Student: The target is a zinc-finger domain-containing transcription factor protein from the Terrabacteria group. Its site combines strands, helices and loops, and the binder is a nanobody, with each chain numbered sequentially.

Target: MKATICPKCNSTLESLIFDNIEIDRCRQCAGLWFDSLEAEKLKAIQGSETLDLGDPAVNSRFDRVLQEIKCPKCRGKMLRMLDIDLYTIWYEKCTKCHGVWLDAGEFKRYKQNFRPRGAINRTLSAFRHKSP

Starting nanobody: QVQLQESGGGLVQAGGSLRLSCTTSGFTPSTDIDSWFRQAPGEEREFVGAIGWSDGTTDYADSVKGRFTISRDNAKNTFYLQMNSLKTEDTAVYYCARLRIFGDSFLVLVWGQGTQVTVSS

The predicted pose of the binder on its target:
Amino acid sequence: MKATICPKCNSTLESLIFDNIEIDRCRQCAGLWFDSLEAEKLKAIQGSETLDLGDPAVNSRFDRVLQEIKCPKCRGKMLRMLDIDLYTIWYEKCTKCHGVWLDAGEFKRYKQNFRPRGAINRTLSAFRHKSP
Amino acid sequence: QVQLQESGGGLVQAGGSLRLSCTTSGFTPSTDIDSWFRQAPGEEREFVGAIGWSDGTTDYADSVKGRFTISRDNAKNTFYLQMNSLKTEDTAVYYCARLRIFGDSFLVLVWGQGTQVTVSS
């Protein structure tokens, strides 16, 4: 299955390739779709921020914490997720295919959030490693 | 079902202090986290700080470290945000929220209704 329609504004997605990794971007709102683990891979690659046409200093026009969307790839249920570091980043993750949606500007914020993860002190690090 | 209700917002002069309360109801698993967020006009909700239910561990956004303190009173099912040395940029609607750890991220399980804090110069 391939993501073709923006889950936020219903415009067409265009495919982009960066370092042999294919992602999709909305032609209208510039939000980004990443298949499972692609956002993490692209975060580590210099220059990948050019995929994001948004301004990380500007709030997303879709910042609605109660907005529900369906997966643009598989129509599965999406969970609204929160990454907290230098920036607070809201994103959606598919419960079925594990792909993620970031609004325009959010991938640039994601690249600026702390790296590498792990032994270095992150915001909420004491909570991130708790397992039931 | 968990419910959260904020109180204690208001108008305060820069340099002043204010204490917000969040009363919780319902069951709280030991792995959930109680937190404060804030949202200024035209901005996204941003993280302020959090406290763990089981061990009382706290952490804060860099912008409020040293000025804000979170505490909990289990007998009252209430946790607090003590805000000191307030600045005009602290003006926002403050929300309490319950978080659950989900991989490297958090899922927000429930929001409170919000309480306005206005810091005048």
């Amino acid at each position: 299955m391939k993501a073709t329609i923006c889950p936020k504004c219903n415009s067409t997605l265009e495919s982009l390739i960066f370092d042999n990794i294919e992602i999709d971007r909305c032609r209208q709102c510039a939000g980004l779709w990443f298949d499972s683990l692609e956002a993490e891979k692209l975060k580590a690659i210099q220059g990948s921020e050019t995929l994001d046409l948004g301004d990380p200093a500007v709030n997303s026009r879709f910042d609605r914490v109660l907005q529900e969307i369906k997966c643009p790839k598989c129509r599965g249920k999406m969970l609204r997720m929160l990454d907290i570091d230098l920036y607070t980043i809201w994103y959606e993750k598919c419960t079925k295919c594990h792909g993620v949606w970031l609004d325009a500007g959010e991938f640039k914020r994601y690249k600026q959030n702390f790296r590498p993860r792990g032994a270095i002190n992150r915001t909420l690090s004491a909570f991130r490693h708790k397992s039931p | 079902q968990v419910q959260l209700q904020e109180s204690g917002g208001g108008l305060v002069q820069a340099g002043g202090s204010l204490r917000l309360s969040c009363t919780t109801s319902g069951f709280t698993p030991s792995t959930d986290i109680d937190s404060w967020f804030r949202q200024a006009p035209g901005e996204e909700r941003e993280f302020v700080g959090a406290i763990g239910w089981s061990d009382g561990t706290t952490d804060y956004a860099d912008s409020v470290k040293g000025r804000f303190t979170i505490s909990r009173d289990n007998a009252k099912n209430t946790f607090y945000l003590q805000m000191n040395s307030l600045k005009t940029e602290d003006t926002a609607v403050y929300y309490c929220a319950r978080l659950r750890i989900f991989g490297d991220s958090f899922l927000v399980l429930v929001w409170g209704q919000g309480t306005q804090v206005t810091v005048s110069s």

Tutor: All the structures and binding effects we discuss come from computation, not measurement. Each candidate is made from the incumbent, the best design so far, and compared with it.

Student: Would T57S/D59N, in CDR2, bind more weakly than the starting design, or more strongly?

Tutor: More strongly, by prediction, so it becomes the incumbent. S57 loses threonine's methyl group and only grazes target F127. Binder N59 gives up a hydrogen bond to target L124's backbone, but bonds to target T123 and packs against T123 and F127. That may compensate, though neither replacement can be credited alone.

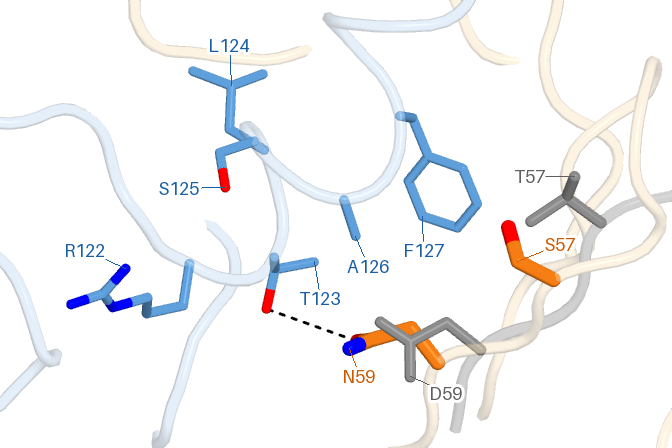
T57S/D59N near target T123, L124 and F127, with old side chains gray, new ones orange and target residues blue. Only one of the repeated predictions is pictured each time, with dashes for its possible hydrogen bonds; a bond that most other predictions lack is treated as absent in the text.

Student: Is G52S/F106L an improvement or a regression?

Tutor: A large predicted regression, with no reliable placement on the target. In the incumbent, CDR2's G52 brushes target F127, while CDR3's F106 pairs its backbone with target L82 and lies against L82, I84, T123 and L124. Leucine may fill that mostly hydrophobic patch poorly, or serine may crowd its surroundings.

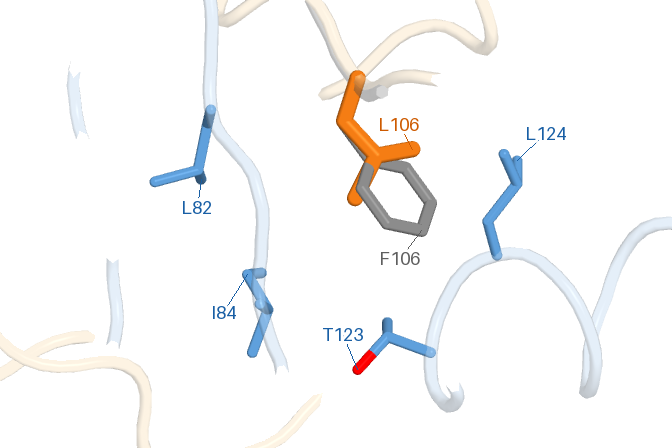
F106L with target L82, I84, T123 and L124.

Student: Up, down or flat: binding after L107I/V108L in CDR3?

Tutor: Up, as computed, and both replacements carry forward. Binder I107 keeps target M81 and adds L79. Where V108 touched target W90, L108 rests against target R80 and forms a backbone hydrogen bond with it. Although framework R45 and F47 lose hydrogen bonds, CDR3 may now lie better along the target strand.

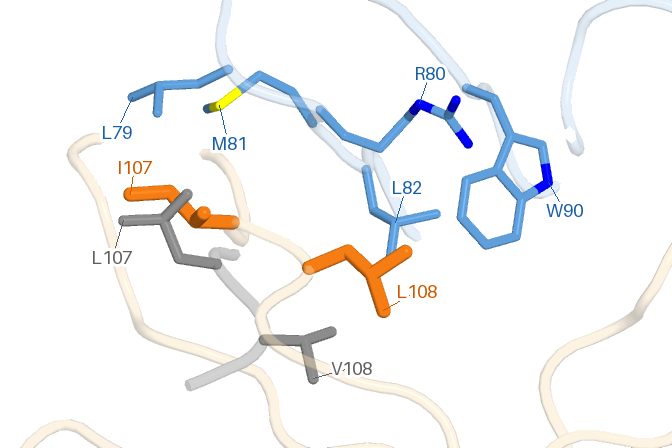
L107I/V108L with target L79, R80, M81 and W90.

Student: Will S54D/D104N let the binder engage more strongly?

Tutor: No, about as strongly in the prediction, so the incumbent stays. CDR2's position 54 goes from grazing target K130 to having no steady partner. CDR3's D104 trades its salt bridge with target R128 for faint contacts, suggesting that the bridge is dispensable.

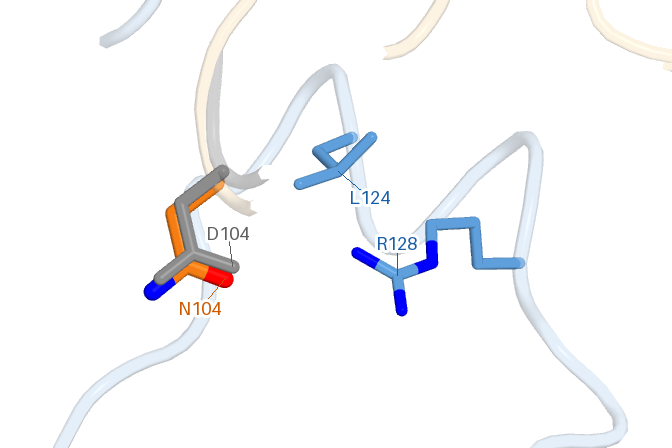
D104N beside target L124 and R128.

Student: What's F102I/L108Q likely to do to binding?

Tutor: It's expected to diminish it sharply. In the incumbent's CDR3, F102 leans on target M81 and L108 on target R80. Polar glutamine may be a poor substitute against arginine's hydrocarbon stem, but this candidate has no dependable bound structure to show that.

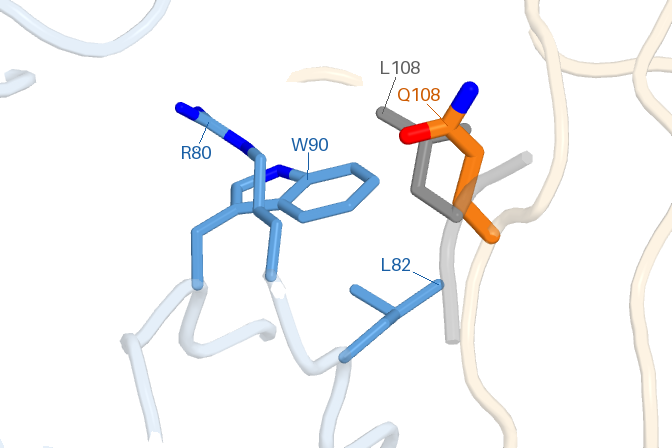
L108Q with target R80, L82 and W90.

Student: Tell me plainly whether I33V/F106L helps or harms binding.

Tutor: It's predicted to harm it badly. CDR1's V33 still meets target F127, as isoleucine did. Binder L106 keeps the backbone bond to target L82, but its packing shifts from I84 and L124 to L82 and I84, and binder F102 loses target M81. Keeping the backbone bond appears insufficient, and the ring's reach may matter.

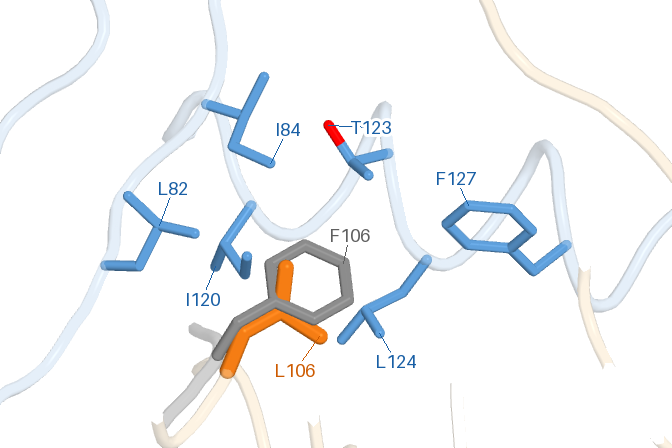
F106L amid target L82, I84, L124 and F127.

Student: Would F102S/L108Y bind more weakly than the incumbent, or more strongly?

Tutor: Far more weakly, the prediction says, and its placement is uncertain. Serine removes the ring that covered target M81, while tyrosine puts a bulky one where leucine fitted against target R80. Either could disturb CDR3's fit.

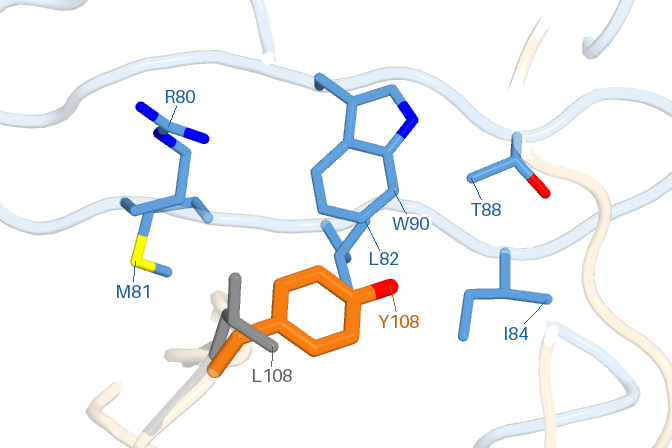
L108Y laid onto the incumbent's pose, near target R80, L82 and W90.

Student: For binding, is G52S/F106V an improvement or a regression?

Tutor: A severe computed regression, without a trustworthy complex. Short, branched valine probably cannot span target I84 and L124 as phenylalanine does. However, G52S again adds a side chain near target F127, so the blame cannot be divided.

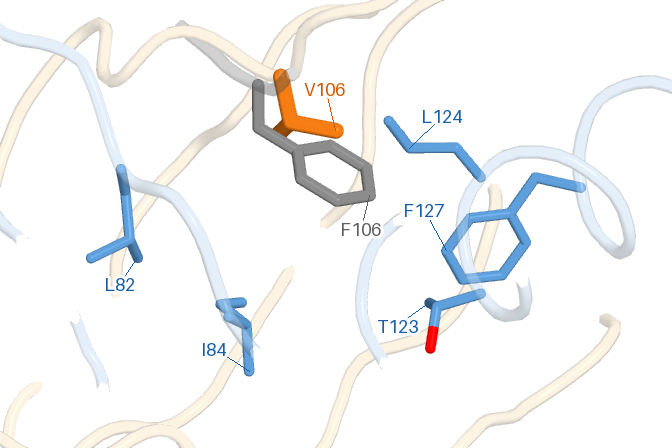
F106V with target L82, I84, L124 and F127.

Student: After F106Y/L108D, is binding up, down or flat?

Tutor: Down, as modelled. Binder Y106 preserves the backbone bond to target L82 and the packing against I84 and L124. Binder D108 gains a salt bridge with target R80 and touches W90, but loses the backbone bond to R80. Charge pairing may not repay the lost strand pairing, though tyrosine's hydroxyl could also carry a cost.

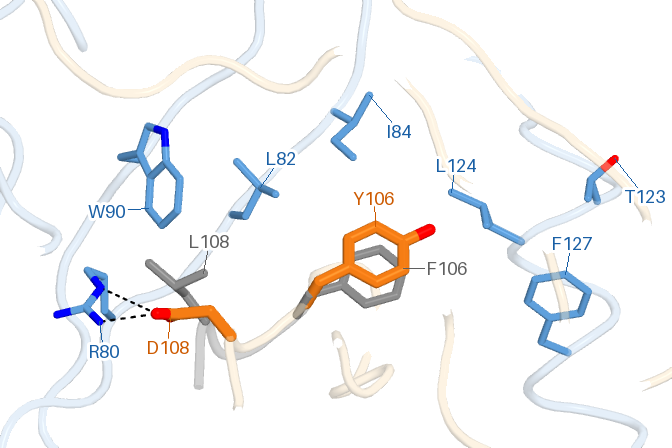
F106Y/L108D with target R80, L82, I84, W90 and L124.

Student: Will G52A/I107L make the binder hold the target more strongly?

Tutor: No, less strongly, by prediction. Binder A52 now packs against target F127, which glycine only brushed, and L107 retains target L79 and M81. Binder D55 loses its packing with target K130, but otherwise the contacts do little to explain the decline.

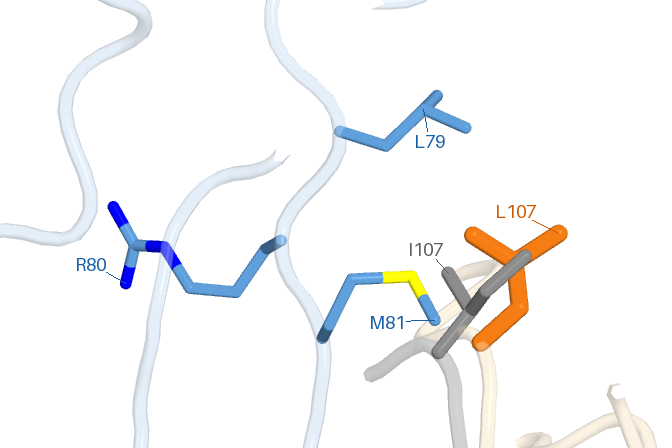
I107L beside target L79, R80 and M81.

Student: What should I expect D104Q/L108E to do?

Tutor: Expect it to diminish binding greatly. No clear bound arrangement emerges. Glutamine removes the charge that paired with target R128, and glutamate replaces the leucine lying against target R80. Since neutralizing position 104 was tolerated earlier, I suspect L108E more.

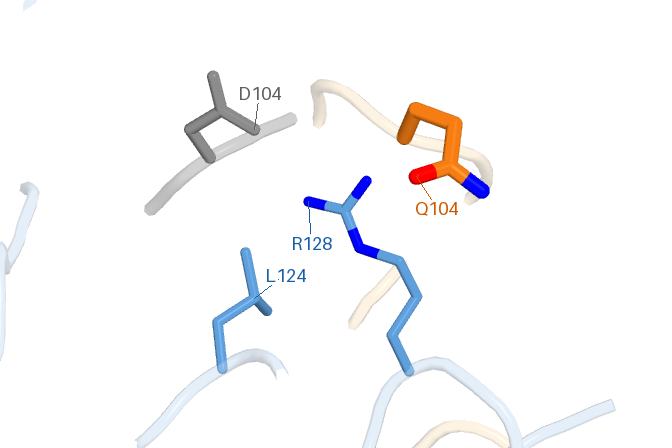
D104Q laid onto the incumbent's pose, beside target L124 and R128.

Student: Does N59D/D104Q help or harm?

Tutor: It helps predicted binding, giving a new incumbent. The restored binder D59 leaves target F127 and regains its hydrogen bond to L124's backbone. Binder Q104 exchanges the salt bridge with target R128 for a backbone hydrogen bond and reaches target F114. Binder S105 also bonds to target D83, although E44 loses its salt bridge to target R109. Glutamine's acceptance here further implicates L108E in the previous candidate.

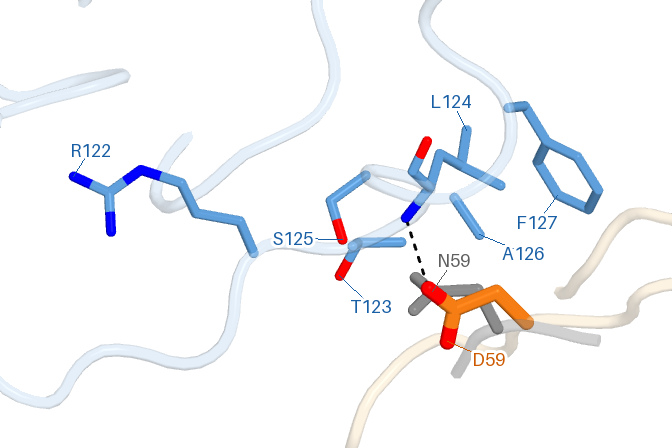
Binder N59D near target T123, L124 and F127.

Student: Would F102P/L108R be a weaker binder, or a stronger one?

Tutor: Much weaker, as computed, with no convincing placement. Proline constrains the loop where F102 met target M81. Arginine puts a positive charge beside target R80, where leucine packed against both R80 and W90. Either strain or repulsion is plausible.

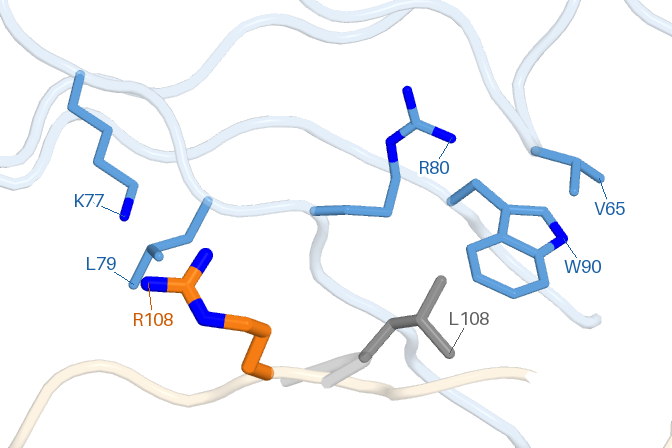
L108R laid onto the incumbent's pose, near target K77, R80 and W90.

Student: Is S57T/F106L an improvement over the incumbent, or a regression?

Tutor: A major predicted regression, and the new contacts are uncertain. Binder S57 only skims target F127, whereas F106 now sits against target L124 and R128. F106L has fared badly with three different partners, making it the likelier cause.

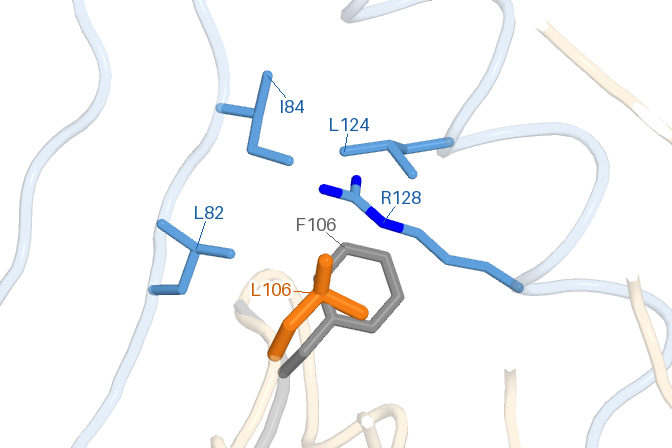
F106L with target L82, I84, L124 and R128.

Student: Up, down or flat after Q104D/I107P?

Tutor: Far down in predicted binding, with no settled complex. Aspartate replaces the glutamine touching target F114, but earlier incumbents carried it. Proline is more suspect: it removes the isoleucine against target L79 and M81 and may distort the backbone between the binder's strand-pairing residues, F106 and L108.

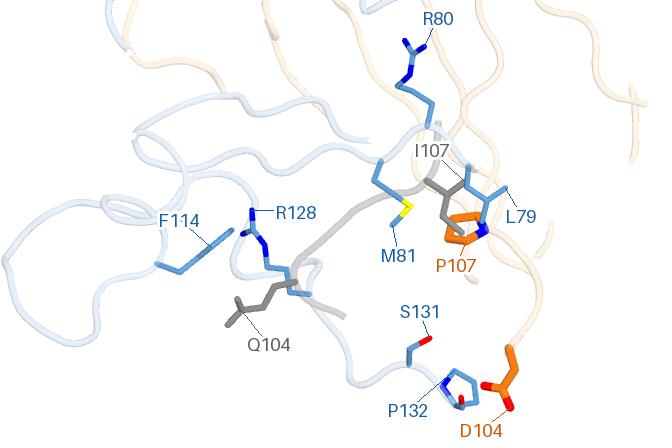
Q104D/I107P laid onto the incumbent's pose, with target L79, M81, F114 and R128.

Student: What's S57T/F102D likely to do to binding?

Tutor: It's predicted to enhance it, and this becomes the incumbent. The restored T57 turns a glancing touch on target F127 into packing and hydrogen-bonds to target K130. Binder D102 still meets target M81, so a ring there seems unnecessary. Binder Q104 adds packing against target R128, and framework W111 bonds to target V65's backbone. The credit belongs to the pair.

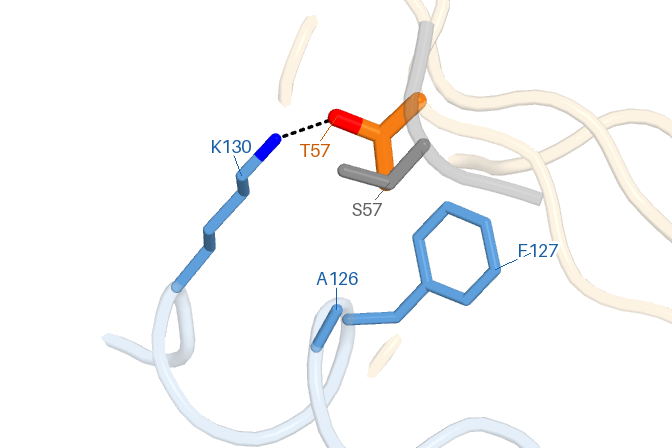
S57T beside target A126, F127 and K130.

Student: Will I101Q/G103N, in CDR3, let it engage more strongly?

Tutor: No, far less strongly, as modelled. Binder Q101 keeps contact with target F127 and even bonds to its backbone, while position 103 shifts from grazing target R128 to grazing S131. But binder A50, L99 and Q104 lose target F127, L82 and F114, respectively. Losing isoleucine's hydrophobicity or glycine's flexibility may cost more than a hydrogen bond returns.

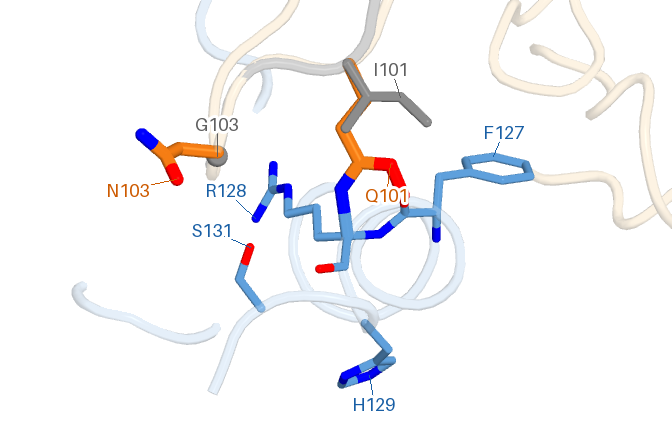
I101Q/G103N with target F127, R128, H129 and S131.

Student: Plainly, does D59Y/F106I help or harm?

Tutor: It harms predicted binding greatly, leaving no credible bound structure. Bulky tyrosine replaces the aspartate bonded to target L124's backbone, and isoleucine replaces the ring against target L124 and R128. Both could unsettle the same patch.

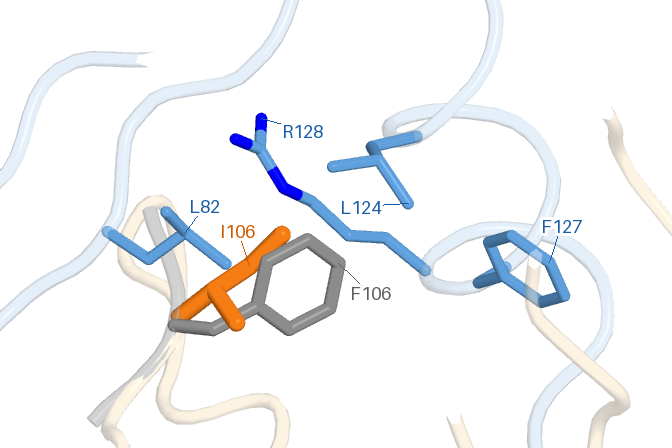
F106I with target L82, L124, F127 and R128.

Student: Which design comes out best overall?

Tutor: The incumbent produced by S57T/F102D, which is predicted to bind far better than the start and has a confidently modelled interface. Binder positions 57 and 59 have returned to their original residues, so the net change is F102D/D104Q/L107I/V108L, all in CDR3.

Final nanobody: QVQLQESGGGLVQAGGSLRLSCTTSGFTPSTDIDSWFRQAPGEEREFVGAIGWSDGTTDYADSVKGRFTISRDNAKNTFYLQMNSLKTEDTAVYYCARLRIDGQSFILLVWGQGTQVTVSS

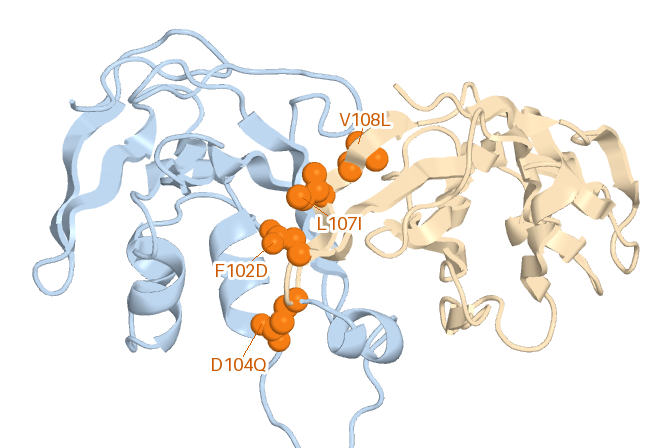
The final complex, with the target pale blue, the binder pale orange and the F102D/D104Q/L107I/V108L side chains as orange spheres.

Student: What does this target want from a binder?

Tutor: The predictions favor a CDR3 that pairs with the target strand, binder F106 bonding backbone to backbone with target L82, and binder L108 with target R80. They favor phenylalanine at 106 against target L124 and R128, isoleucine at 107 against target L79 and M81, and leucine at 108 against target R80 and W90. Polar residues suit the adjoining loop: binder Q104 reaches target F114 and R128, and position 102 accepts aspartate.

Around that core, the favored design surrounds target F127 with binder I33, A50, T57 and I101, while binder D59 bonds to target L124's backbone and D55 pairs with target K130. Framework F37, F47 and W111 add aromatic packing.

With the caution that replacements came in pairs, the predictions discourage aliphatic residues at binder position 106, polar, charged or aromatic ones at 108, proline at 107, glutamine at 101, and side chains on glycines 52 and 103. They favor keeping the strand pairing and hydrophobic fit over gaining a salt bridge or hydrogen bond at their expense.